Side-chain swaps in a nanobody against a glyoxalase-like protein

The target was a glyoxalase-like domain-containing protein from the Terrabacteria group, and the starting design was a 124-residue nanobody with no well-defined position on it. All structures and binding outcomes here were predicted by computer rather than measured.

Target sequence: MELVFVLDCRAPDTLADFWAAALGYERGVFDPPYVKLTDPSGNGPPLLLQRVPEPKTVKNRMHLDLRVADMDAELARVGGLGATVVRGPFVDDGWPTTVLADPEGNEFCVIVPPGEENP

Starting design: QVQLVESGGGMVQPGGSLRLSCAASGFSIEDFASSWVRRAPGKGPEWVSTITRKRDRASYADSVKGRFTISRDNAKNTLYLQMNSLKPEDTALYYCTAINIDVEYLTPYGGTYWGQGTQVTVSS

The predicted pose of the binder on its target:
């Protein structure tokens, strides 16, 4: 079995640039309706962006968590790439957490494991 | 009115230096974590450098580490990027961003602010 995540979107060729930069993944060519993103290390699952005609109208019910040591630095990094803050930062069960949206409004989180926050 | 305005771009030969400035108005840059991001022709955004609010820690992409230095002058409300040993692959539109984050992690909210960018061209 091979695990692949699929993210439905309006403009996979454009959105791929955001997710490739955010994840450190390599993007493939746009082969409509798809762009495939792969982890060059081979450790992470592929992310497949798939063009769909429907706009996003409600919160996504699946999202990625980016687990990091420095909330401030990571928010500035992904914000510079095109992410926006939806909610946070707040503490969820001892985990500092911020909910962000990608350029198409798909939610993802930046989270810090308890006790790992940089001084 | 909230605004970020970049300046200091231009044409330079390989090995040259430029200092980019990002002047903030309508808010205090010291309350924000800030980044430089660049976009080369035909490419997506590439993160270059970030400076945090807390303890002013700087981080850099591997491609620029040792050559570029990010700094912030709170008295002038300005973010800087000193770029040394420039290479043709550094040619891009450079823009700054600022994001307001609550240091307590308990409540949101911040806008992300964007400049319109300044062009850097490195060619022989």
């Amino acid at each position: 079995m091979e695990l692949v995540f699929v993210l439905d979107c309006r403009a996979p060729d454009t959105l791929a640039d955001f997710w490739a930069a955010a994840l450190g993944y390599e993007r493939g060519v746009f082969d409509p309706p798809y762009v495939k993103l792969t982890d060059p290390s081979g450790n992470g699952p592929p992310l497949l962006l798939q063009r769909v005609p429907e706009p996003k109208t409600v919160k996504n019910r699946m999202h990625l968590d980016l687990r990091v040591a420095d909330m401030d630095a990571e928010l500035a990094r992904v914000g510079g790439l095109g992410a926006t803050v939806v909610r946070g930062p707040f503490v969820d069960d001892g985990w500092p957490t911020t909910v962000l949206a990608d350029p198409e409004g798909n939610e993802f989180c930046v989270i810090v494991p308890p006790g790992e926050e940089n001084p | 009115q909230v605004q970020l305005v970049e300046s200091g771009g231009g044409m330079v030969q390989p090995g040259g230096s430029l200092r980019l400035s990002c002047a903030a108005s309508g808010f205090s840059i010291e309350d924000f974590a800030s980044s430089w991001v660049r976009r080369a022709p035909g490419k997506g955004p590439e993160w270059v450098s970030t400076i945090t609010r807390k303890r002013d820690r700087a981080s850099y992409a591997d491609s620029v580490k040792g050559r570029f230095t990010i700094s912030r002058d709170n008295a002038k409300n300005t973010l800087y990027l000193q770029m040394n040993s420039l290479k043709p692959e550094d040619t891009a539109l450079y823009y700054c961003t600022a994001i307001n984050i609550d240091v307590e992690y308990l409540t949101p909210y911040g806008g992300t602010y964007w400049g319109q960018g300044t062009q850097v061209t490195v060619s022989s």

Residues are numbered sequentially along each chain, not by an antibody scheme, and CDR1, CDR2 and CDR3 are the binder's variable loops. Every swap was made in the binder. Each variant was built on, and compared with, the best design so far, called the reference.

Variant 1. I99R and L106Y replaced two aliphatic CDR3 residues whose partners were unknown, since the starting design had no settled position. The predicted result was a step back from the reference. The variant could not be placed reliably either, so no contact explained the loss.

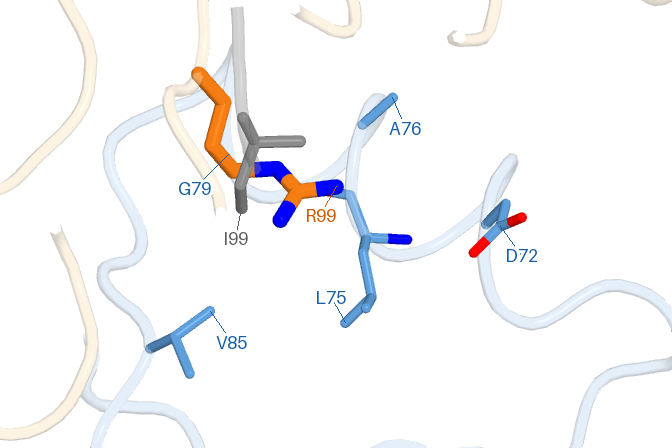
I99R near target D72, L75, A76 and V85, with the old side chain in gray, the new one in orange and target residues in blue. Each close-up shows one of several predicted models, with close polar atoms joined by dashes; the discussion ignores those that don't recur across predictions.

Variant 2. S34P in CDR1 and L106D in CDR3 also changed residues without assignable contacts. For the binder carrying them, modelled association was disfavored relative to the reference. Its position stayed uncertain. Proline restricts the backbone and aspartate is costly to bury, but either explanation was only a guess.

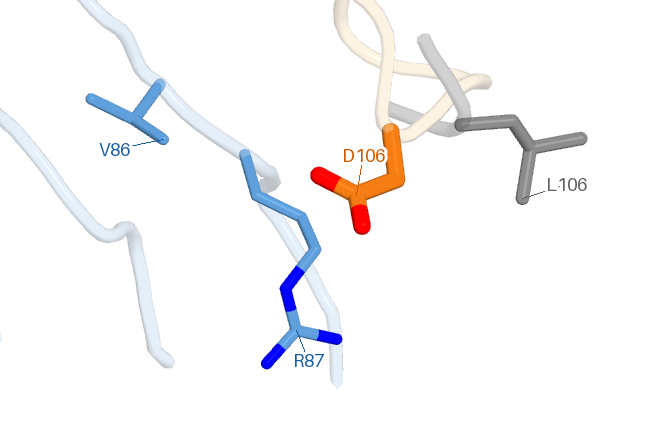
L106D near target V86 and R87, with the old binder laid onto the new pose.

Variant 3. I99L, I101M and G110R reshaped two hydrophobic CDR3 side chains and gave a glycine position a charge, all at sites with no established partners. With these swaps, affinity was expected to fall. No dependable binding mode emerged to show why.

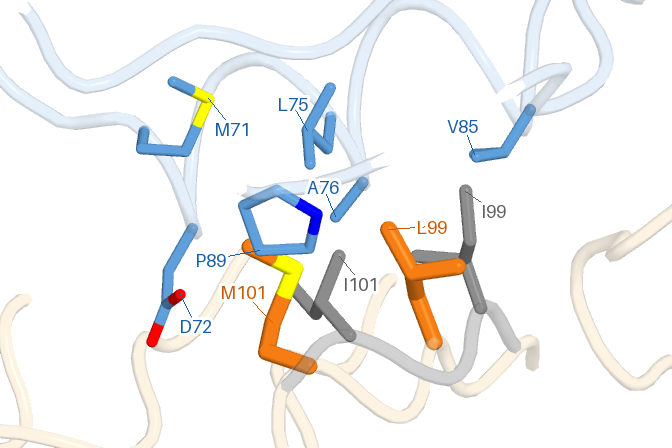
I99L and I101M beside target D72, L75, A76, V85 and P89.

Variant 4. I101F and D102Y put aromatic rings at adjacent CDR3 positions whose contacts were undefined. The computed outcome was a regression, leaving the starting design as the reference. The added bulk did not settle the binder on the target, and the cause of the loss was unclear.

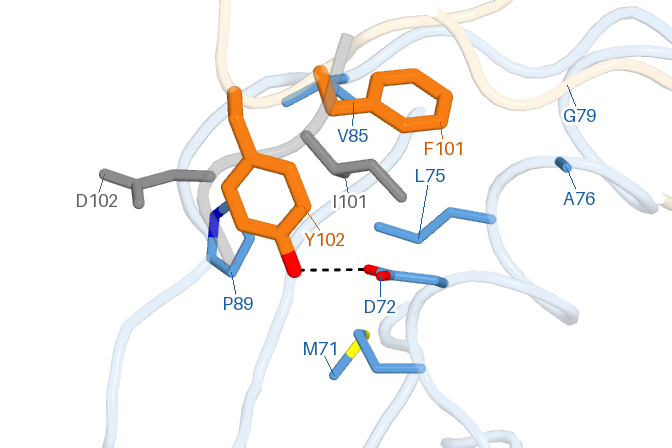
I101F and D102Y with target M71, D72, L75, V85 and P89.

Variant 5. R57K in CDR2 came with V103S and G111S in CDR3, and none of the old residues had a known partner. Predicted association was favored over the reference, and all three swaps were carried forward. The binder now had a defined position against the target helix running from D72 to L81. Its K57 formed a salt bridge with target D70, while S103 and S111 grazed target P89 and V85, respectively. The charge pair may have helped orient it, though no swap was tested alone.

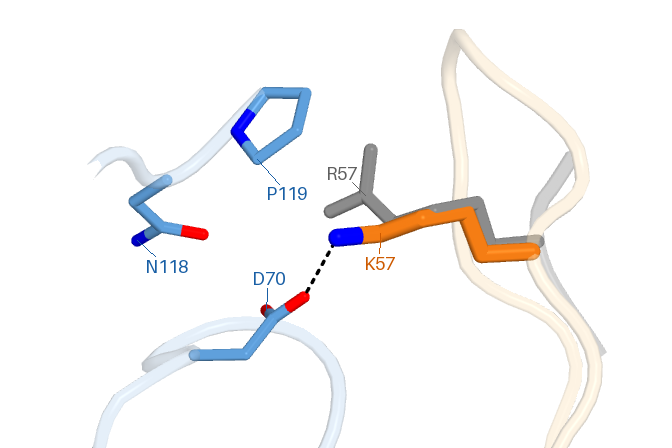
R57K with target D70, N118 and P119.

Variant 6. K57I replaced the lysine paired with target D70, D102I changed a residue with no lasting contact, and S111Y enlarged the serine that brushed target V85. Predicted affinity dropped steeply, and the binder lost its defined position. Isoleucine cannot form a salt bridge, which was one plausible cause; crowding by the tyrosine was another.

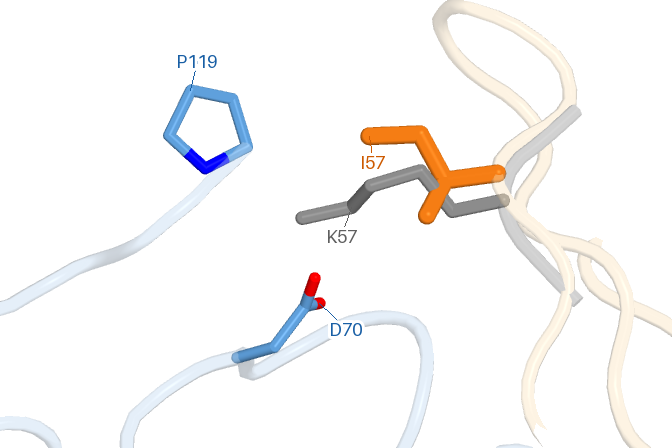
K57I with target D70 and P119.

Variant 7. I99V, I101L and T112I all lay in CDR3. Binder I99 had rested on target L75 and A76, I101 on target D72, L75 and P89, and T112 had skimmed target G79 and A83. The prediction was a large regression from the reference, with no reliable placement. Valine is one carbon smaller than isoleucine and may have left a gap against the helix, but the other swaps could also have contributed.

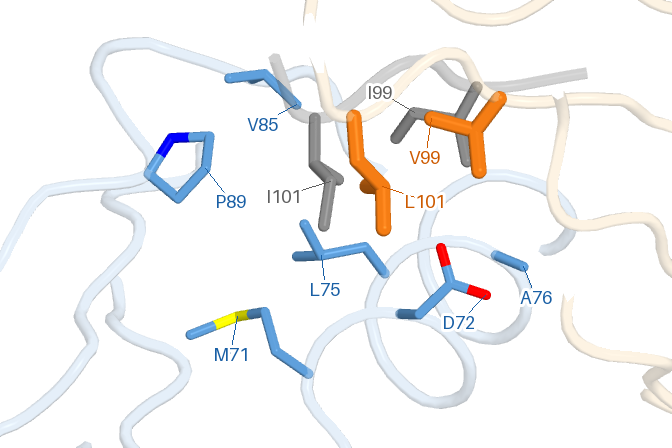
I101L and I99V against target D72, L75, A76 and P89.

Variant 8. S34M lengthened a CDR1 residue in light contact with target A76, and R55E reversed the charge of a CDR2 residue that just reached target P119. For this binder, computed association was strongly disfavored. Its contacts could no longer be assigned. Methionine may have been too large, or the added negative charge may have been unwelcome at a site containing target D70 and D72.

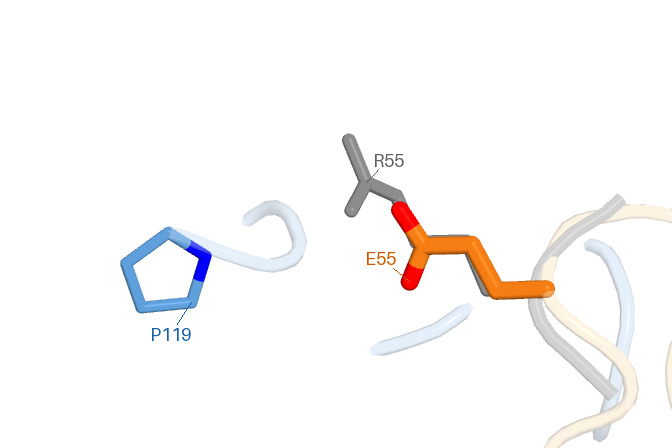
R55E beside target P119.

Variant 9. A33F, R55M and T97Q changed one residue in each CDR. Binder A33 had sat against target D72, R55 had grazed target P119, and T97 had lain on target G80. Affinity was predicted to fall sharply, and no clear binding mode remained. Small residues let two surfaces approach closely, so phenylalanine or glutamine may have pushed them apart.

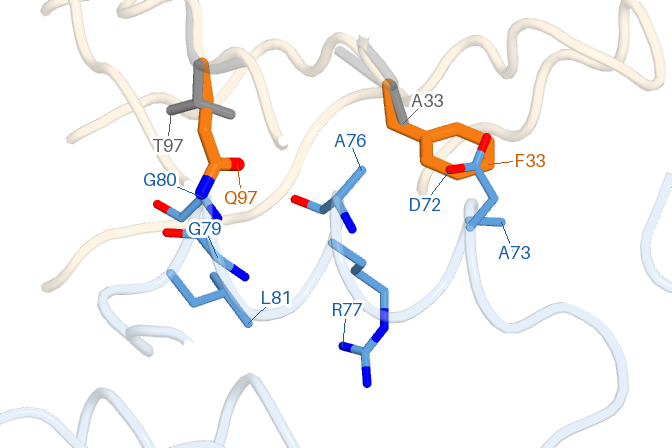
A33F and T97Q near target D72, A76 and G80, with the variant laid onto the earlier design's pose.

Variant 10. A33H and I101N introduced polar side chains where the alanine had touched target D72 and the isoleucine had touched target D72, L75 and P89. Modelled binding was essentially unchanged, and the reference was kept. H33 hydrogen-bonded to target D72 and leaned on D72 and A76, while N101 met target L75, V85 and P89 and hydrogen-bonded to target T98. Binder P45 and I99 gained contact with target D17 and V85, respectively, but binder R53 lost its salt bridge to D72 and W114 left target G79. The gains and losses may have cancelled.

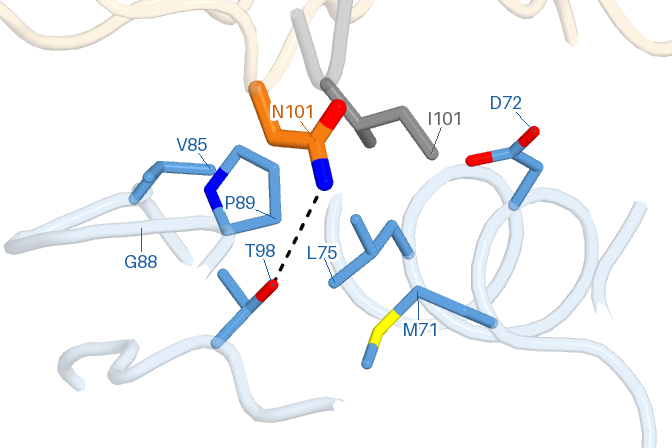
I101N among target D72, L75, V85, P89 and T98.

Variant 11. S34T, R53L and I101P came together. Binder S34 had brushed target A76, R53 had held target D72 through a salt bridge, a backbone hydrogen bond and packing, and I101 had covered target D72, L75 and P89. Predicted association was much less favorable than for the reference, and the placement became uncertain. Leucine could not replace arginine's polar side-chain contact, and proline may have distorted CDR3.

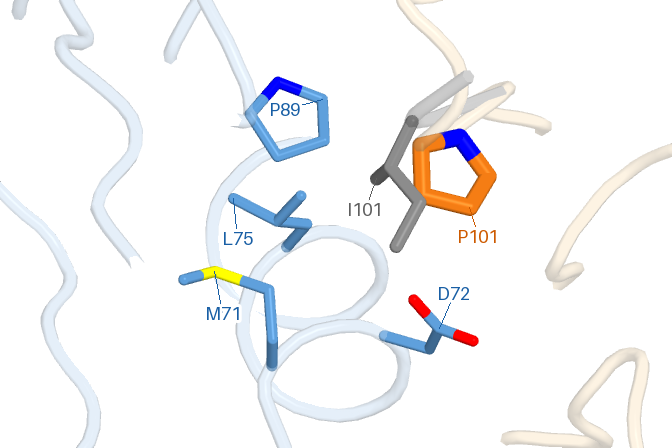
I101P with target M71, D72, L75 and P89.

Variant 12. I29V shortened a CDR1 residue with no persistent contact, and I101L moved the branch point of the side chain lying on target D72, L75 and P89. Expected affinity rose greatly, and this variant became the reference. V29 made no stable contact, and L101 kept D72 and L75. Binder Y109 now lay on target G88 and P89, while W114 exchanged packing against target G79 and G82 for a hydrogen bond to the backbone of G80. Leucine may have let CDR3 settle better, but I29V could have contributed, and I101L had not rescued variant 7.

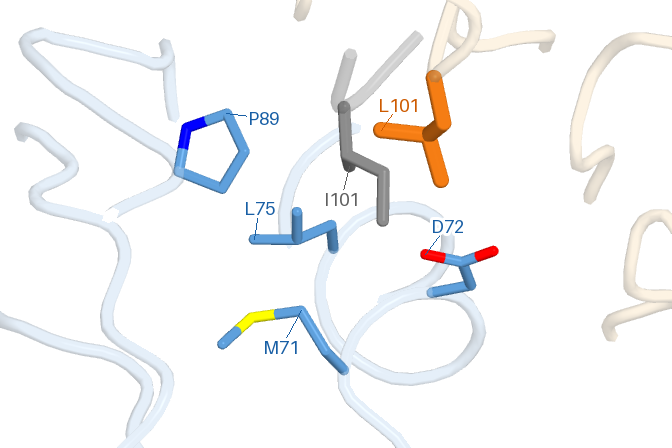
I101L with target M71, D72, L75 and P89.

Variant 13. A58I and N100L changed residues without steady partners, while I99V trimmed the side chain resting on target L75 and A76. The computed result was a major setback, with no trustworthy position for the binder. As in variant 7, valine may have been too short at position 99, although it came with other swaps both times.

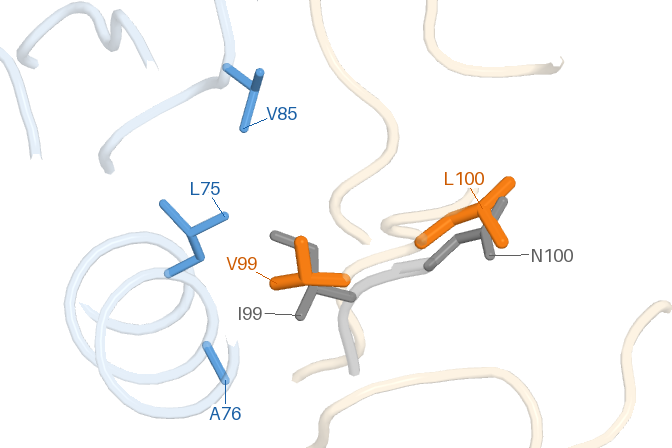
I99V and N100L near target L75, A76 and V85.

Variant 14. S34M and S35R enlarged two CDR1 serines, the first grazing target A76 and the second hydrogen-bonded to its backbone. L101I restored isoleucine where leucine had met target D72 and L75. Modelled association was heavily disfavored, and the binding mode dissolved. Arginine probably could not fit where serine had reached the backbone, though S34M had also appeared in the unsuccessful variant 8 and the reversion may have added to the cost.

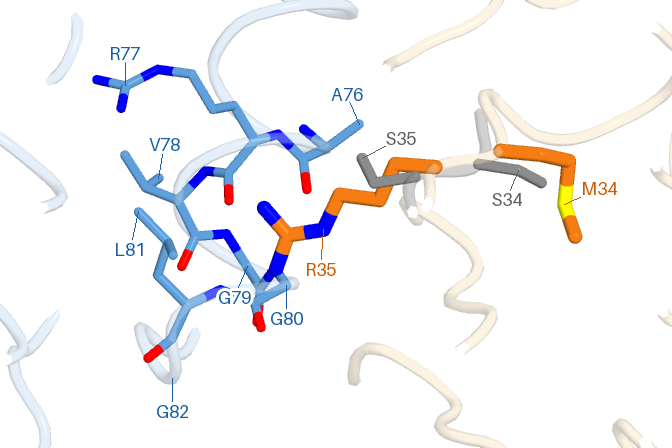
S35R and S34M near target A76 through G82, with the variant laid onto the earlier design's pose.

Variant 15. E30G in CDR1 and A58I in CDR2 altered residues that had no consistent contact with the target. Predicted affinity fell a long way. Neither new residue engaged the target. Binder T52 and S111 gained packing against target D72 and V85, respectively, but Y109 lost target G88 and P89. This suggested an indirect effect on loop shape or binder orientation.

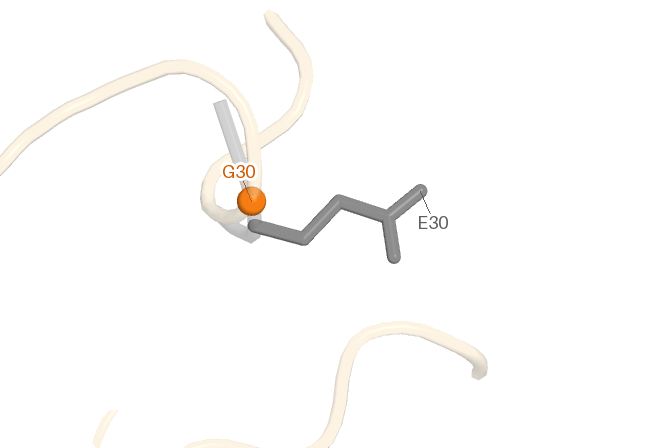
E30G, with no target residue close enough to be drawn.

Variant 16. R53Q, K54G and D56G removed three charges from CDR2. Binder R53 had formed a salt bridge with target D72, while the other two had no regular partner. The prediction was an improvement on the reference, and all three swaps were kept. Q53 hydrogen-bonded to D72, and binder T52 came to rest against the same aspartate. The glycines may have let the loop turn more comfortably while glutamine preserved a polar contact, but their effects were not separated.

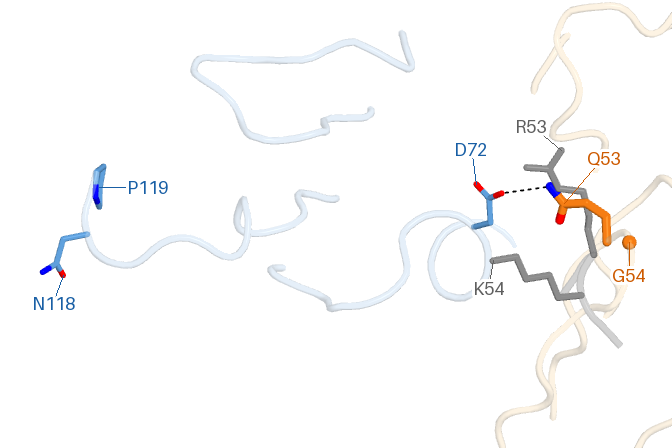
R53Q and K54G with target D72, N118 and P119.

Variant 17. T50V removed the hydroxyl of a CDR2 residue lightly touching target A73, A76 and R77, and L101W enlarged the side chain on target D72 and L75. Computed association was far less favorable than for the reference, and the binder could not be placed with confidence. Tryptophan may have overfilled a space that had accepted leucine, isoleucine and asparagine, though the lost hydroxyl could also have mattered.

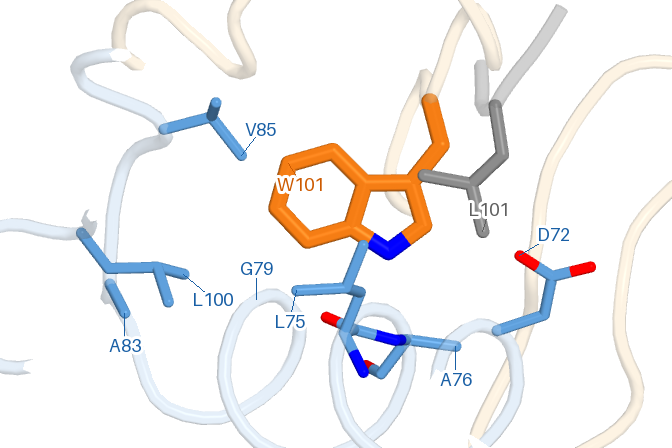
L101W among target D72, L75, A76, V85 and L100.

The best design overall was variant 16, which was predicted to bind far better than the start and had a well-defined interface. It carried I29V, R53Q, K54G, D56G, R57K, I101L, V103S and G111S.

Final design: QVQLVESGGGMVQPGGSLRLSCAASGFSVEDFASSWVRRAPGKGPEWVSTITQGRGKASYADSVKGRFTISRDNAKNTLYLQMNSLKPEDTALYYCTAINLDSEYLTPYGSTYWGQGTQVTVSS

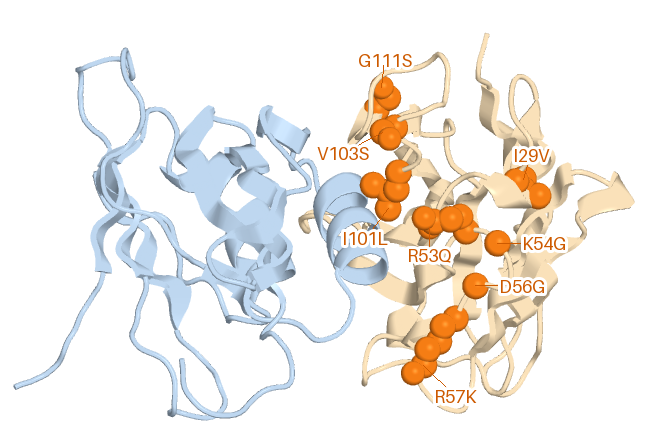
The whole final complex, with the target in pale blue, the binder in pale orange and side chains that differ from the start as orange spheres.

The predictions favored a binder fitted closely to the target helix from D72 to L81. In CDR3, that meant medium-sized aliphatic side chains, with I99 on target A76 and L101 on target D72 and L75, although asparagine at 101 was tolerated alongside A33H. A compact T97 suited target G80, and the aromatic Y109 covered target V85, G88 and P89 on the neighboring strand and loop. The framework supplied further nonpolar surface, with V37 on target G80, P45 on target L81 and W47 on target R77 and L81.

The favored polar contacts came from a small S35, hydrogen-bonded to the backbone of target A76, and from Q53, hydrogen-bonded to target D72, with binder T52 packed against D72 and A73. A neutral partner for that aspartate was enough. The salt bridge from K57 to target D70 appeared when the binder first settled, but was not among the main final contacts.

The predictions disfavored variants that shortened position 99, put aromatic rings or proline at 101, placed long side chains at 34 or 35, or made 53 or 57 hydrophobic. Both variants with A58I also fared badly, although that position had no steady target contact. Because every variant combined swaps, these patterns describe combinations rather than proven effects of single residues.